The target is a 2Fe-2S ferredoxin from Novosphingobium, with the sequence: MVKITYVEHDGERTTVDAQPGESMMKAAVSHGVAGIEAVCGGNCACGTCRIYVDDNWRAKLPSPGESESEMIDFCGDPDPRVRLSCQIAVSEDLDGMEVTLPESQQ

The starting design is an 84-residue minibinder: DEPQLALNIILYAMKKARYHEREARRLGDRRLARKFRRIERKQRRVLRKFLRSPKTEANAKKALREMKRINKEMMVLIRRLKAR

Structure prediction before any mutation:
């Protein structure tokens, strides 16, 4: 199990035990993290699963693919830390990871 | 796949336009609300065109290019709404 902490916009923290191989979005939704809507219901890039990943953790992630980059561009979030949590697979390298959530996925 | 991504982006963008139309109405800015409604109608035309076409990578990229142009306009309106 990999421990991941989701910090809501208001500072509320939720630490989950995520299973390697599942997406960070699925781990969050499974544990009731309110700031991730995931309206497409699964493994699709739908734009409602944005998280902010600080530089120290971004180095452990592959670069976003073309699909993720396109959706991020449409979301219009200027923050360079933005990723789509549905596109990030949990791995052992991410144990202790902390991410922050936007005020709204809209 | 590329056609599924295009559909997801179109539907997300339309939801976003409707959300901001409601926000503009809640704040009493009827002119801005009408501008968001016009954005959603443009997006709906892209959706209809996309749904009528063969689901190829080329048609998906065409739809995404149209959505990028509309999205630039929408983002200007969103910034105006948030500056209130």
């Amino acid at each position: 199990m990999v421990k991941i902490t989701y910090v809501e916009h208001d500072g509320e923290r939720t630490t989950v035990d995520a299973q390697p191989g599942e997406s960070m979005m699925k781990a969050a939704v499974s544990h009731g993290v309110a700031g991730i809507e995931a309206v497409c219901g699964g493994n699709c890039a739908c734009g409602t699963c944005r998280i902010y990943v600080d530089d120290n953790w971004r180095a452990k992630l592959p670069s976003p693919g073309e699909s993720e980059s396109e959706m991020i561009d449409f979301c219009g979030d200027p923050d360079p830390r933005v990723r789509l949590s549905c596109q990030i697979a949990v791995s052992e390298d991410l144990d202790g990871m902390e991410v922050t959530l936007p005020e709204s996925q809209q | 796949d590329e056609p599924q991504l295009a559909l997801n982006i179109i539907l997300y963008a339309m939801k976003k336009a409707r959300y901001h139309e409601r926000e503009a109405r809640r704040l009493g800015d009827r002119r801005l609300a009408r501008k968001f409604r016009r954005i959603e109608r443009k997006q709906r035309r892209v959706l209809r065109k996309f749904l009528r076409s063969p689901k190829t990578e080329a048609n998906a990229k065409k739809a995404l290019r149209e959505m990028k142009r509309i999205n630039k306009e929408m983002m200007v309106l969103i910034r105006r709404l948030k500056a209130r």

The site combines a helical stretch of the target, including Ser67, Glu70, Met71, Asp73, Phe74 and Cys75, with loops around Cys44 to Thr48, Gly76 and the terminal Gln106. The binder meets it with helix 1 and helix 3. All structures here are computer models of the complex, and every binding outcome is a prediction from them, not a measurement.

Each candidate carries replacements in the binder and is compared with the reference, the best design so far, which at first is the starting design.

The first candidate changes lysine 68 to arginine on helix 3, where the lysine forms a salt bridge with target Glu70. Predicted affinity is essentially unchanged, and the reference stays. Arginine makes the same bridge, so the two positive side chains appear interchangeable here.

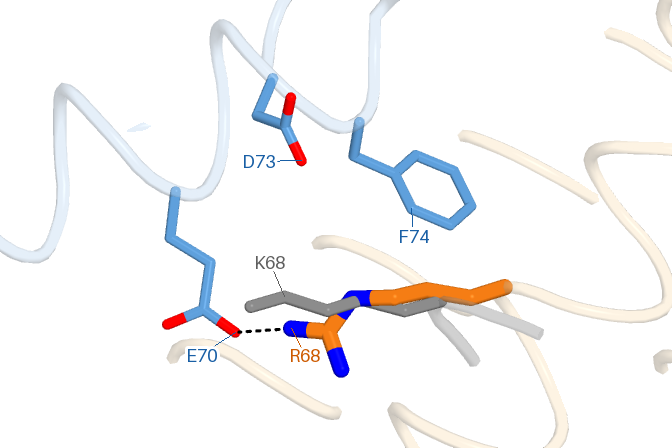
Lysine 68 to arginine near target Glu70, Asp73 and Phe74, with the old side chain gray, the new one orange and target residues blue. Here and below, any dashes link polar atoms that lie close in one sampled model; the text follows the consensus of the predictions, so the two can differ.

Next, leucine 64 to lysine accompanies lysine 68 to tryptophan, both on helix 3. Leu64 has no lasting contact with the target, while Lys68 pairs with target Glu70. Predicted affinity rises sharply, and this becomes the reference. Lys64 now lies against Glu70 and takes over the salt bridge, while Trp68 covers target Asp73 and Phe74. The pair probably helps by adding packing while keeping a positive partner for the glutamate.

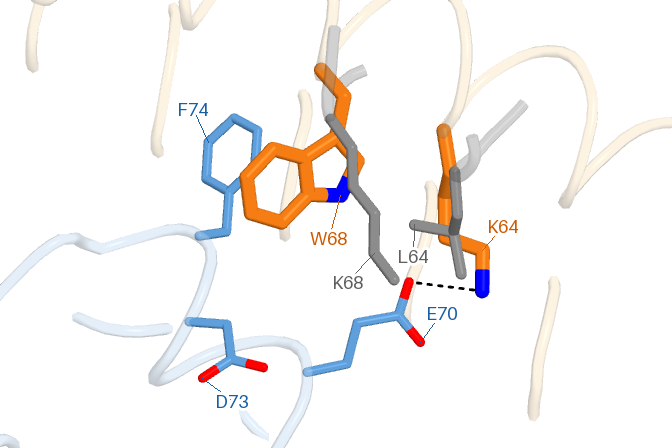
Leucine 64 to lysine and lysine 68 to tryptophan beside target Glu70, Asp73 and Phe74.

Lysine 64 to alanine, on its own, alters the residue that lies against target Glu70 and pairs with its charge. The replacement is predicted to impair binding severely and is dropped. The binder cannot be placed reliably, so there are no new contacts to read. Still, this single change shows that Lys64 matters in this reference, most likely through its charge and reach.

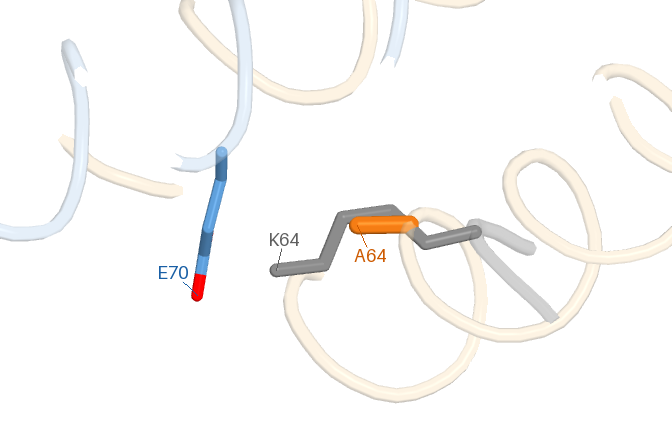
Lysine 64 to alanine beside target Glu70.

Another candidate combines alanine 13 to glycine on helix 1 with glutamate 66 to aspartate and tryptophan 68 to arginine on helix 3. Ala13 touches target Phe74, Glu66 has no regular partner, and Trp68 rests on target Asp73 and Phe74. Predicted affinity is higher, and all three replacements are carried forward. Arg68 forms a salt bridge with target Glu70, Gly13 only grazes Phe74, Asp66 stays out of contact, and binder Tyr12 gains packing against target Thr48. More positive charge beside the acidic helix may explain the gain, though no replacement is isolated.

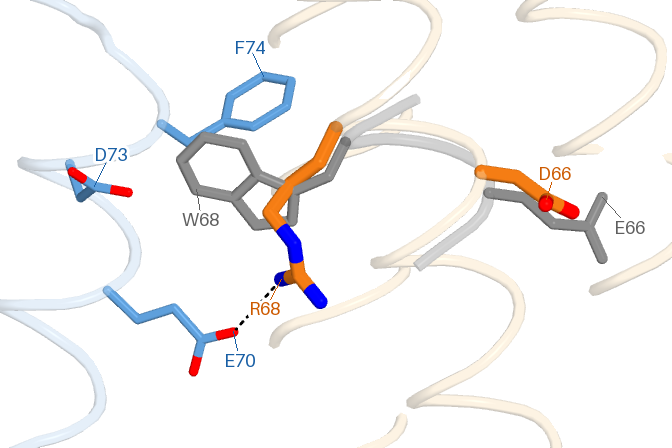
Tryptophan 68 to arginine and glutamate 66 to aspartate, with target Glu70, Asp73 and Phe74.

Now consider leucine 5 to phenylalanine and lysine 15 to methionine on helix 1, together with lysine 64 to tyrosine. Leu5 lies against target Ser67, Glu70 and Met71. Lys15 pairs with target Glu37 and touches Thr48 and Gln106, while Lys64 pairs with target Glu70. Predicted affinity falls, so the reference stands. Phe5 keeps the leucine's partners and Met15 shifts to target Val39, but Tyr64 scarcely reaches Glu70, and binder Arg68 turns to target Asp73. Losing the salt bridges to Glu70 is a plausible cause.

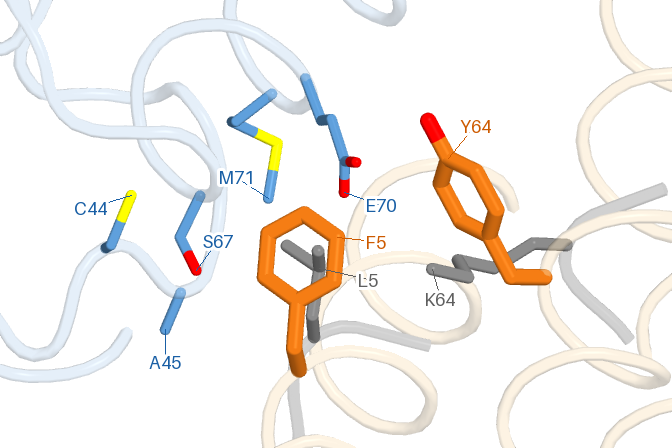
Leucine 5 to phenylalanine and lysine 64 to tyrosine near target Ser67, Glu70 and Met71.

On helix 1, glycine 13 to methionine joins lysine 15 to leucine and lysine 16 to tyrosine. Gly13 hardly meets target Phe74, Lys15 bridges to target Glu37, and Lys16 hydrogen-bonds to the backbone of target Cys75 while touching Gln106. The set is predicted to diminish binding greatly and is discarded. Met13 reaches Phe74, but Leu15 has no lasting contact and Tyr16 retains only the packing on Gln106. Binder Leu5, Asn8 and Tyr12 lose some packing too, suggesting that the helix sits less snugly as well as losing polar links.

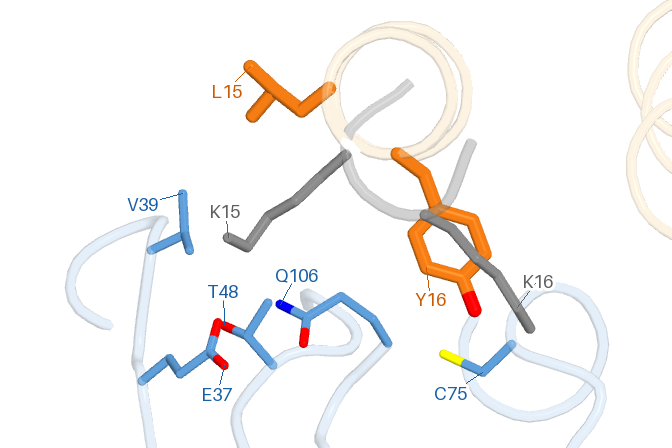
Lysine 15 to leucine and lysine 16 to tyrosine near target Glu37, Thr48, Cys75 and Gln106.

The next candidate changes tyrosine 12 to phenylalanine, glycine 13 to leucine and lysine 15 to glutamate. Tyr12 sits against target Gly47, Thr48, Phe74 and Cys75 and hydrogen-bonds to the backbone of Gln105. Gly13 still grazes target Phe74, and Lys15 still pairs with target Glu37. Together the replacements are predicted to improve binding, giving a new reference. Phe12 keeps Gly47, Thr48 and Cys75, Leu13 packs against Phe74, and Glu15 just brushes target Gln106, to which binder Lys16 gains a backbone hydrogen bond. The new contacts may outweigh those lost; evidently neither the tyrosine hydroxyl nor the Glu37 bridge is indispensable.

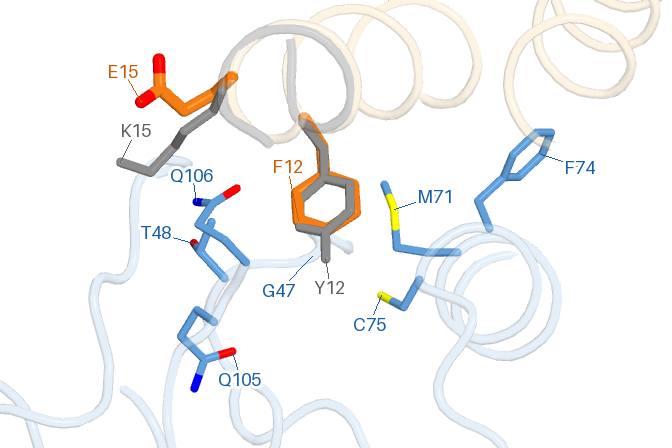
Tyrosine 12 to phenylalanine and lysine 15 to glutamate near target Gly47, Thr48, Cys75, Gln105 and Gln106.

Isoleucine 78 to valine shortens a helix 3 residue that has no persistent target contact. Predicted affinity stays about level, and the reference is retained. Valine makes no lasting contact either, which probably explains the indifference.

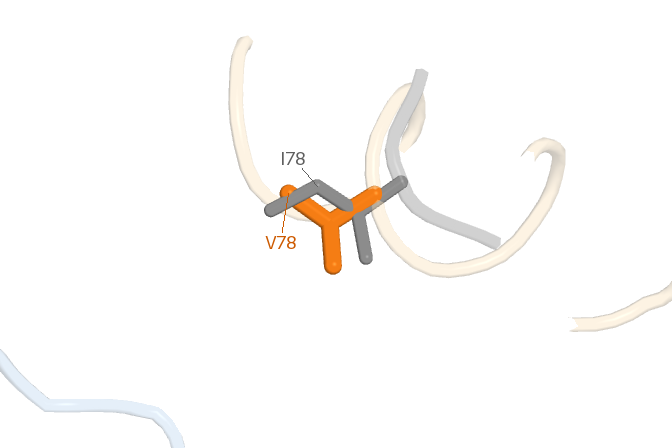
Isoleucine 78 to valine, with no target residue near enough to be drawn.

Leucine 13 to isoleucine, glutamate 15 to tyrosine and arginine 68 to isoleucine come together. Leu13 and Arg68 both touch target Phe74, Arg68 also bridges to target Glu70, and Glu15 skims target Gln106. Predicted affinity is lower, and none is kept. Both isoleucines meet Phe74, and Tyr15 lies against target Val39 and Gln106. However, the bridge from position 68 disappears, binder Lys64 loses its packing on Glu70, and binder Asn8 and Lys16 lose hydrogen bonding to the target backbone. Added nonpolar contact apparently fails to repay these losses.

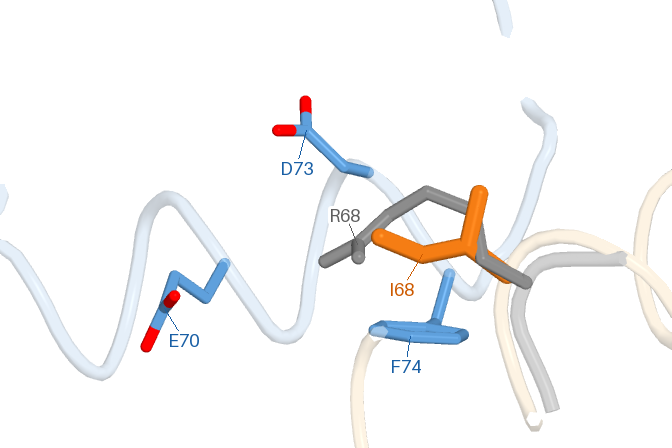
Arginine 68 to isoleucine beside target Glu70, Asp73 and Phe74.

Phenylalanine 12 to lysine is paired with lysine 64 to asparagine. The ring rests on target Gly47, Thr48 and Cys75, and Lys64 bridges to target Glu70. Predicted affinity falls steeply, leaving the reference in place. Lys12 touches only target Cys46, and Asn64 offers Glu70 a hydrogen bond instead of a charge pair. Both may cost something, since a flexible, charged chain is a poor substitute for a flat ring and asparagine is short and neutral.

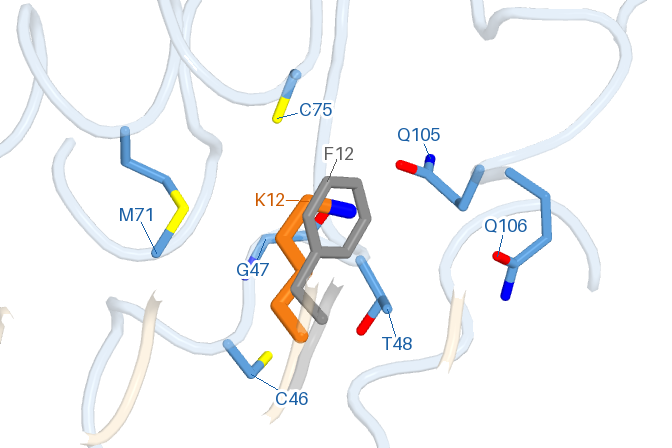
Phenylalanine 12 to lysine near target Cys46, Gly47, Thr48 and Cys75.

A further candidate changes isoleucine 9 to glycine, phenylalanine 12 to valine and methionine 67 to leucine. On helix 1, Ile9 packs against target Met71 and Phe74, and Phe12 against target Gly47, Thr48 and Cys75; Met67 on helix 3 only grazes Phe74. The combination is predicted to impair binding heavily and is set aside. No trustworthy arrangement of the complex emerges. Shrinking residues 9 and 12 presumably removes central hydrophobic packing, and glycine may also loosen the helix.

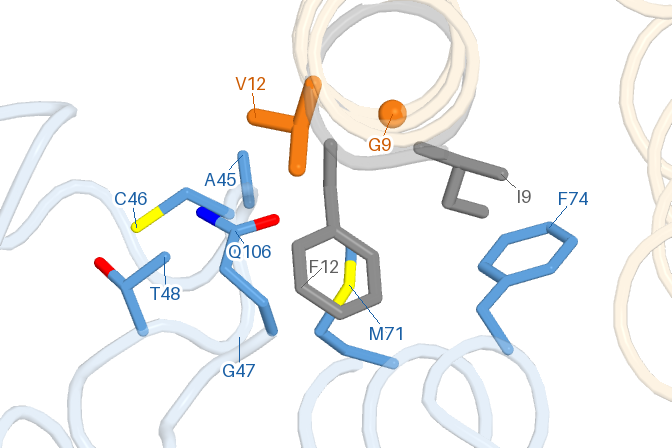
Isoleucine 9 to glycine and phenylalanine 12 to valine near target Gly47, Thr48, Met71 and Phe74.

Along helix 1, leucine 5 to arginine accompanies leucine 11 to glycine and tyrosine 19 to arginine. Leu5 touches target Ser67 and Glu70, Leu11 has no regular target partner, and Tyr19 leans on target Gln106. This candidate is predicted to diminish binding and is not adopted. Arg5 bridges to Glu70 and hydrogen-bonds to the backbones of target Cys44 and Ser67, while Arg19 keeps Gln106. These contacts do not explain the decline. Hydrogen bonding lost by binder Asn8 and Lys16, or a helix destabilized by glycine, might.

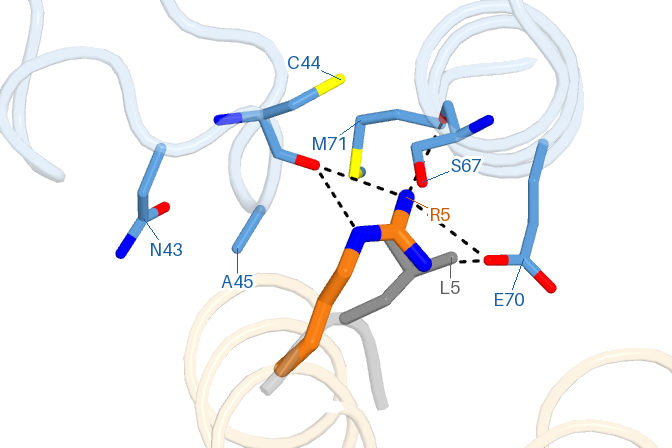
Leucine 5 to arginine near target Cys44, Ser67 and Glu70.

Leucine 5 to asparagine alone changes the same neighbor of target Ser67 and Glu70. Little happens to predicted affinity, so leucine remains. Asn5 still touches Ser67 and hydrogen-bonds to Glu70, while binder Asn8 loses its bond to target Ala45. Position 5 seems not to require a hydrophobic side chain.

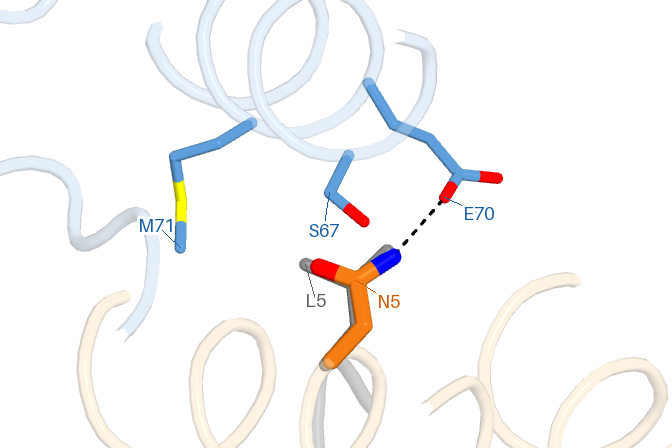
Leucine 5 to asparagine beside target Ser67, Glu70 and Met71.

Lysine 16 to arginine comes with arginine 68 to tyrosine. Lys16 hydrogen-bonds to the backbones of target Cys75 and Gln106, and Arg68 pairs with target Glu70 while touching Phe74. Predicted affinity is much the same, and the reference holds. Arg16 preserves the hydrogen bonds and adds packing on Cys75, but approaches the like charge of target Arg50. Tyr68 keeps Phe74 without the salt bridge. Gains and losses may cancel, or that bridge may matter little while binder Lys64 is present.

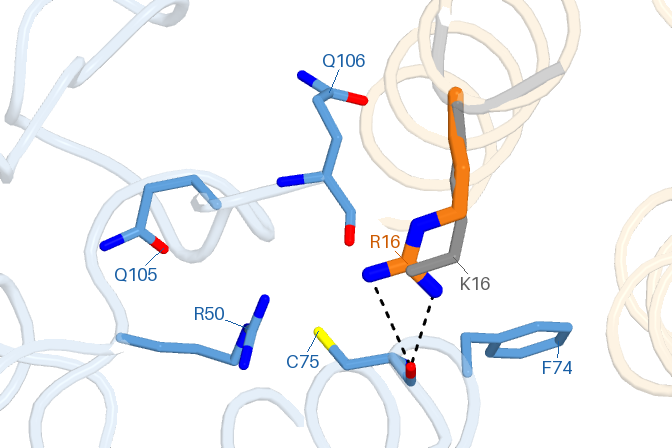
Lysine 16 to arginine near target Arg50, Cys75 and Gln106.

Next come isoleucine 9 to arginine, methionine 67 to glutamate and asparagine 71 to serine. Ile9 lies against target Met71 and Phe74, Met67 brushes Phe74, and Asn71 on helix 3 hydrogen-bonds to that residue's backbone. Predicted affinity is far lower, and the candidate is dropped. The modeled placement is too uncertain to give contacts. Putting charges beside a hydrophobic patch is a likely cause, though the three replacements cannot be separated.

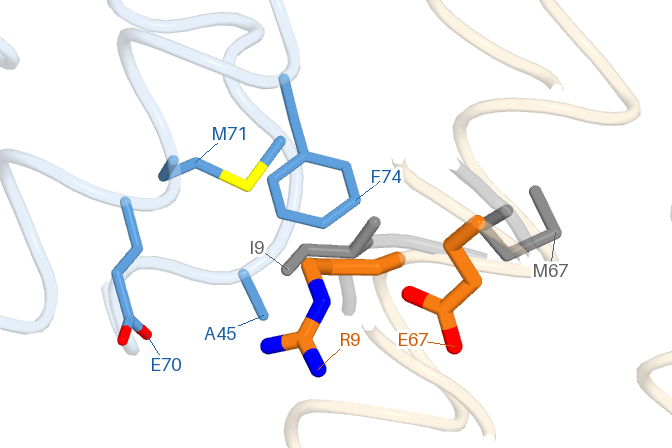
Isoleucine 9 to arginine and methionine 67 to glutamate near target Glu70, Met71 and Phe74.

Asparagine 8 to tryptophan replaces a helix 1 residue that hydrogen-bonds to the backbone of target Ala45. It is predicted to impair binding, so asparagine stays. Trp8 lies against target Cys40 and Cys44 and lacks the hydrogen bond. Because the Asn5 candidate loses that bond with little effect, the ring's bulk beside this loop may be the greater problem.

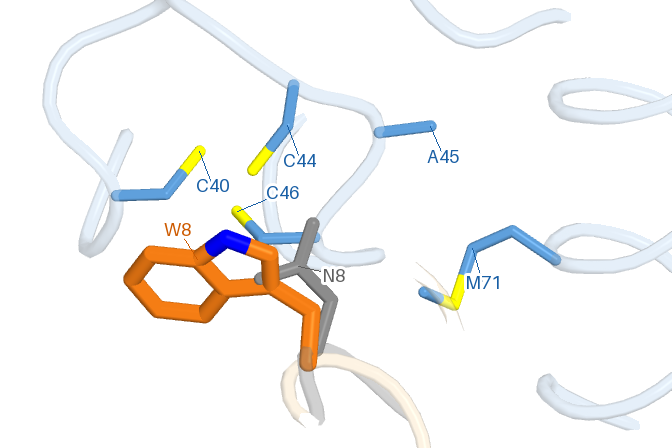
Asparagine 8 to tryptophan near target Cys40, Cys44 and Ala45.

Asparagine 71 to phenylalanine replaces the helix 3 residue that hydrogen-bonds to the backbone of target Phe74. The change is predicted to boost binding and enters the reference. Phe71 packs against target Phe74 and Gly76, while binder Ile9 gains contact with target Glu70 and binder Phe12 with target Met71. Broader nonpolar packing seems to outweigh the loss of both the hydrogen bond and binder Arg68's bridge to Glu70.

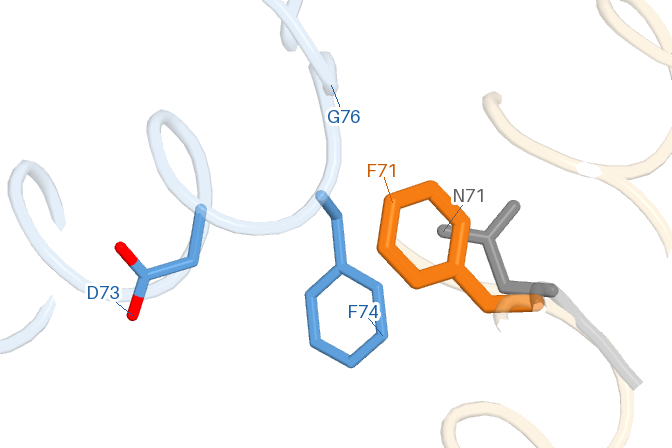
Asparagine 71 to phenylalanine beside target Asp73, Phe74 and Gly76.

This candidate is the best overall, with a confidently modeled interface and far higher predicted affinity than the start. Its sequence is: DEPQLALNIILFLMEKARYHEREARRLGDRRLARKFRRIERKQRRVLRKFLRSPKTEANAKKAKRDMRRIFKEMMVLIRRLKAR

It differs from the starting binder by carrying Phe12, Leu13, Glu15, Lys64, Asp66, Arg68 and Phe71.

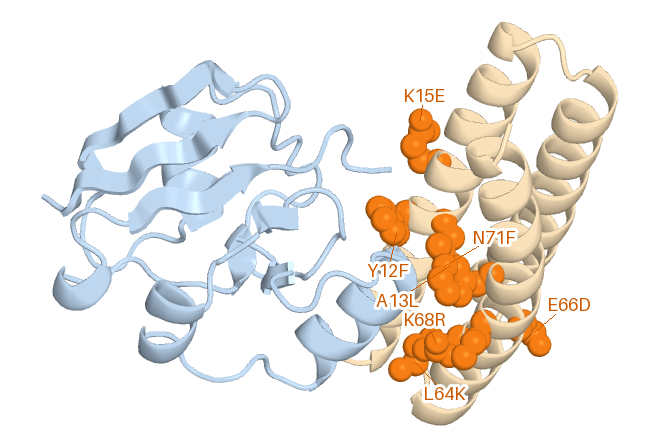
The whole final complex, with the target pale blue, the binder pale orange and side chains that differ from the start as orange spheres.

Against this target, the predictions favor a binder that surrounds target Phe74 and Met71 with hydrophobic side chains: isoleucine at binder position 9, leucine at 13 and phenylalanine at 71, with an aromatic ring at 12 lying on target Gly47, Thr48 and Cys75. Of these, only Phe71 is tested alone. Around that center, they favor lysine at 64 to pair with target Glu70, lysine or arginine at 16 to reach the backbones of target Cys75 and Gln106, and the small, polar asparagine at 8 beside target Ala45.

Binder positions 5, 68 and 78 allow some variety, and position 15 need not hold a salt bridge. The predictions disfavor removing the positive charge at 64, placing a bulky ring at 8, and combinations that shrink or charge residues 9 and 12.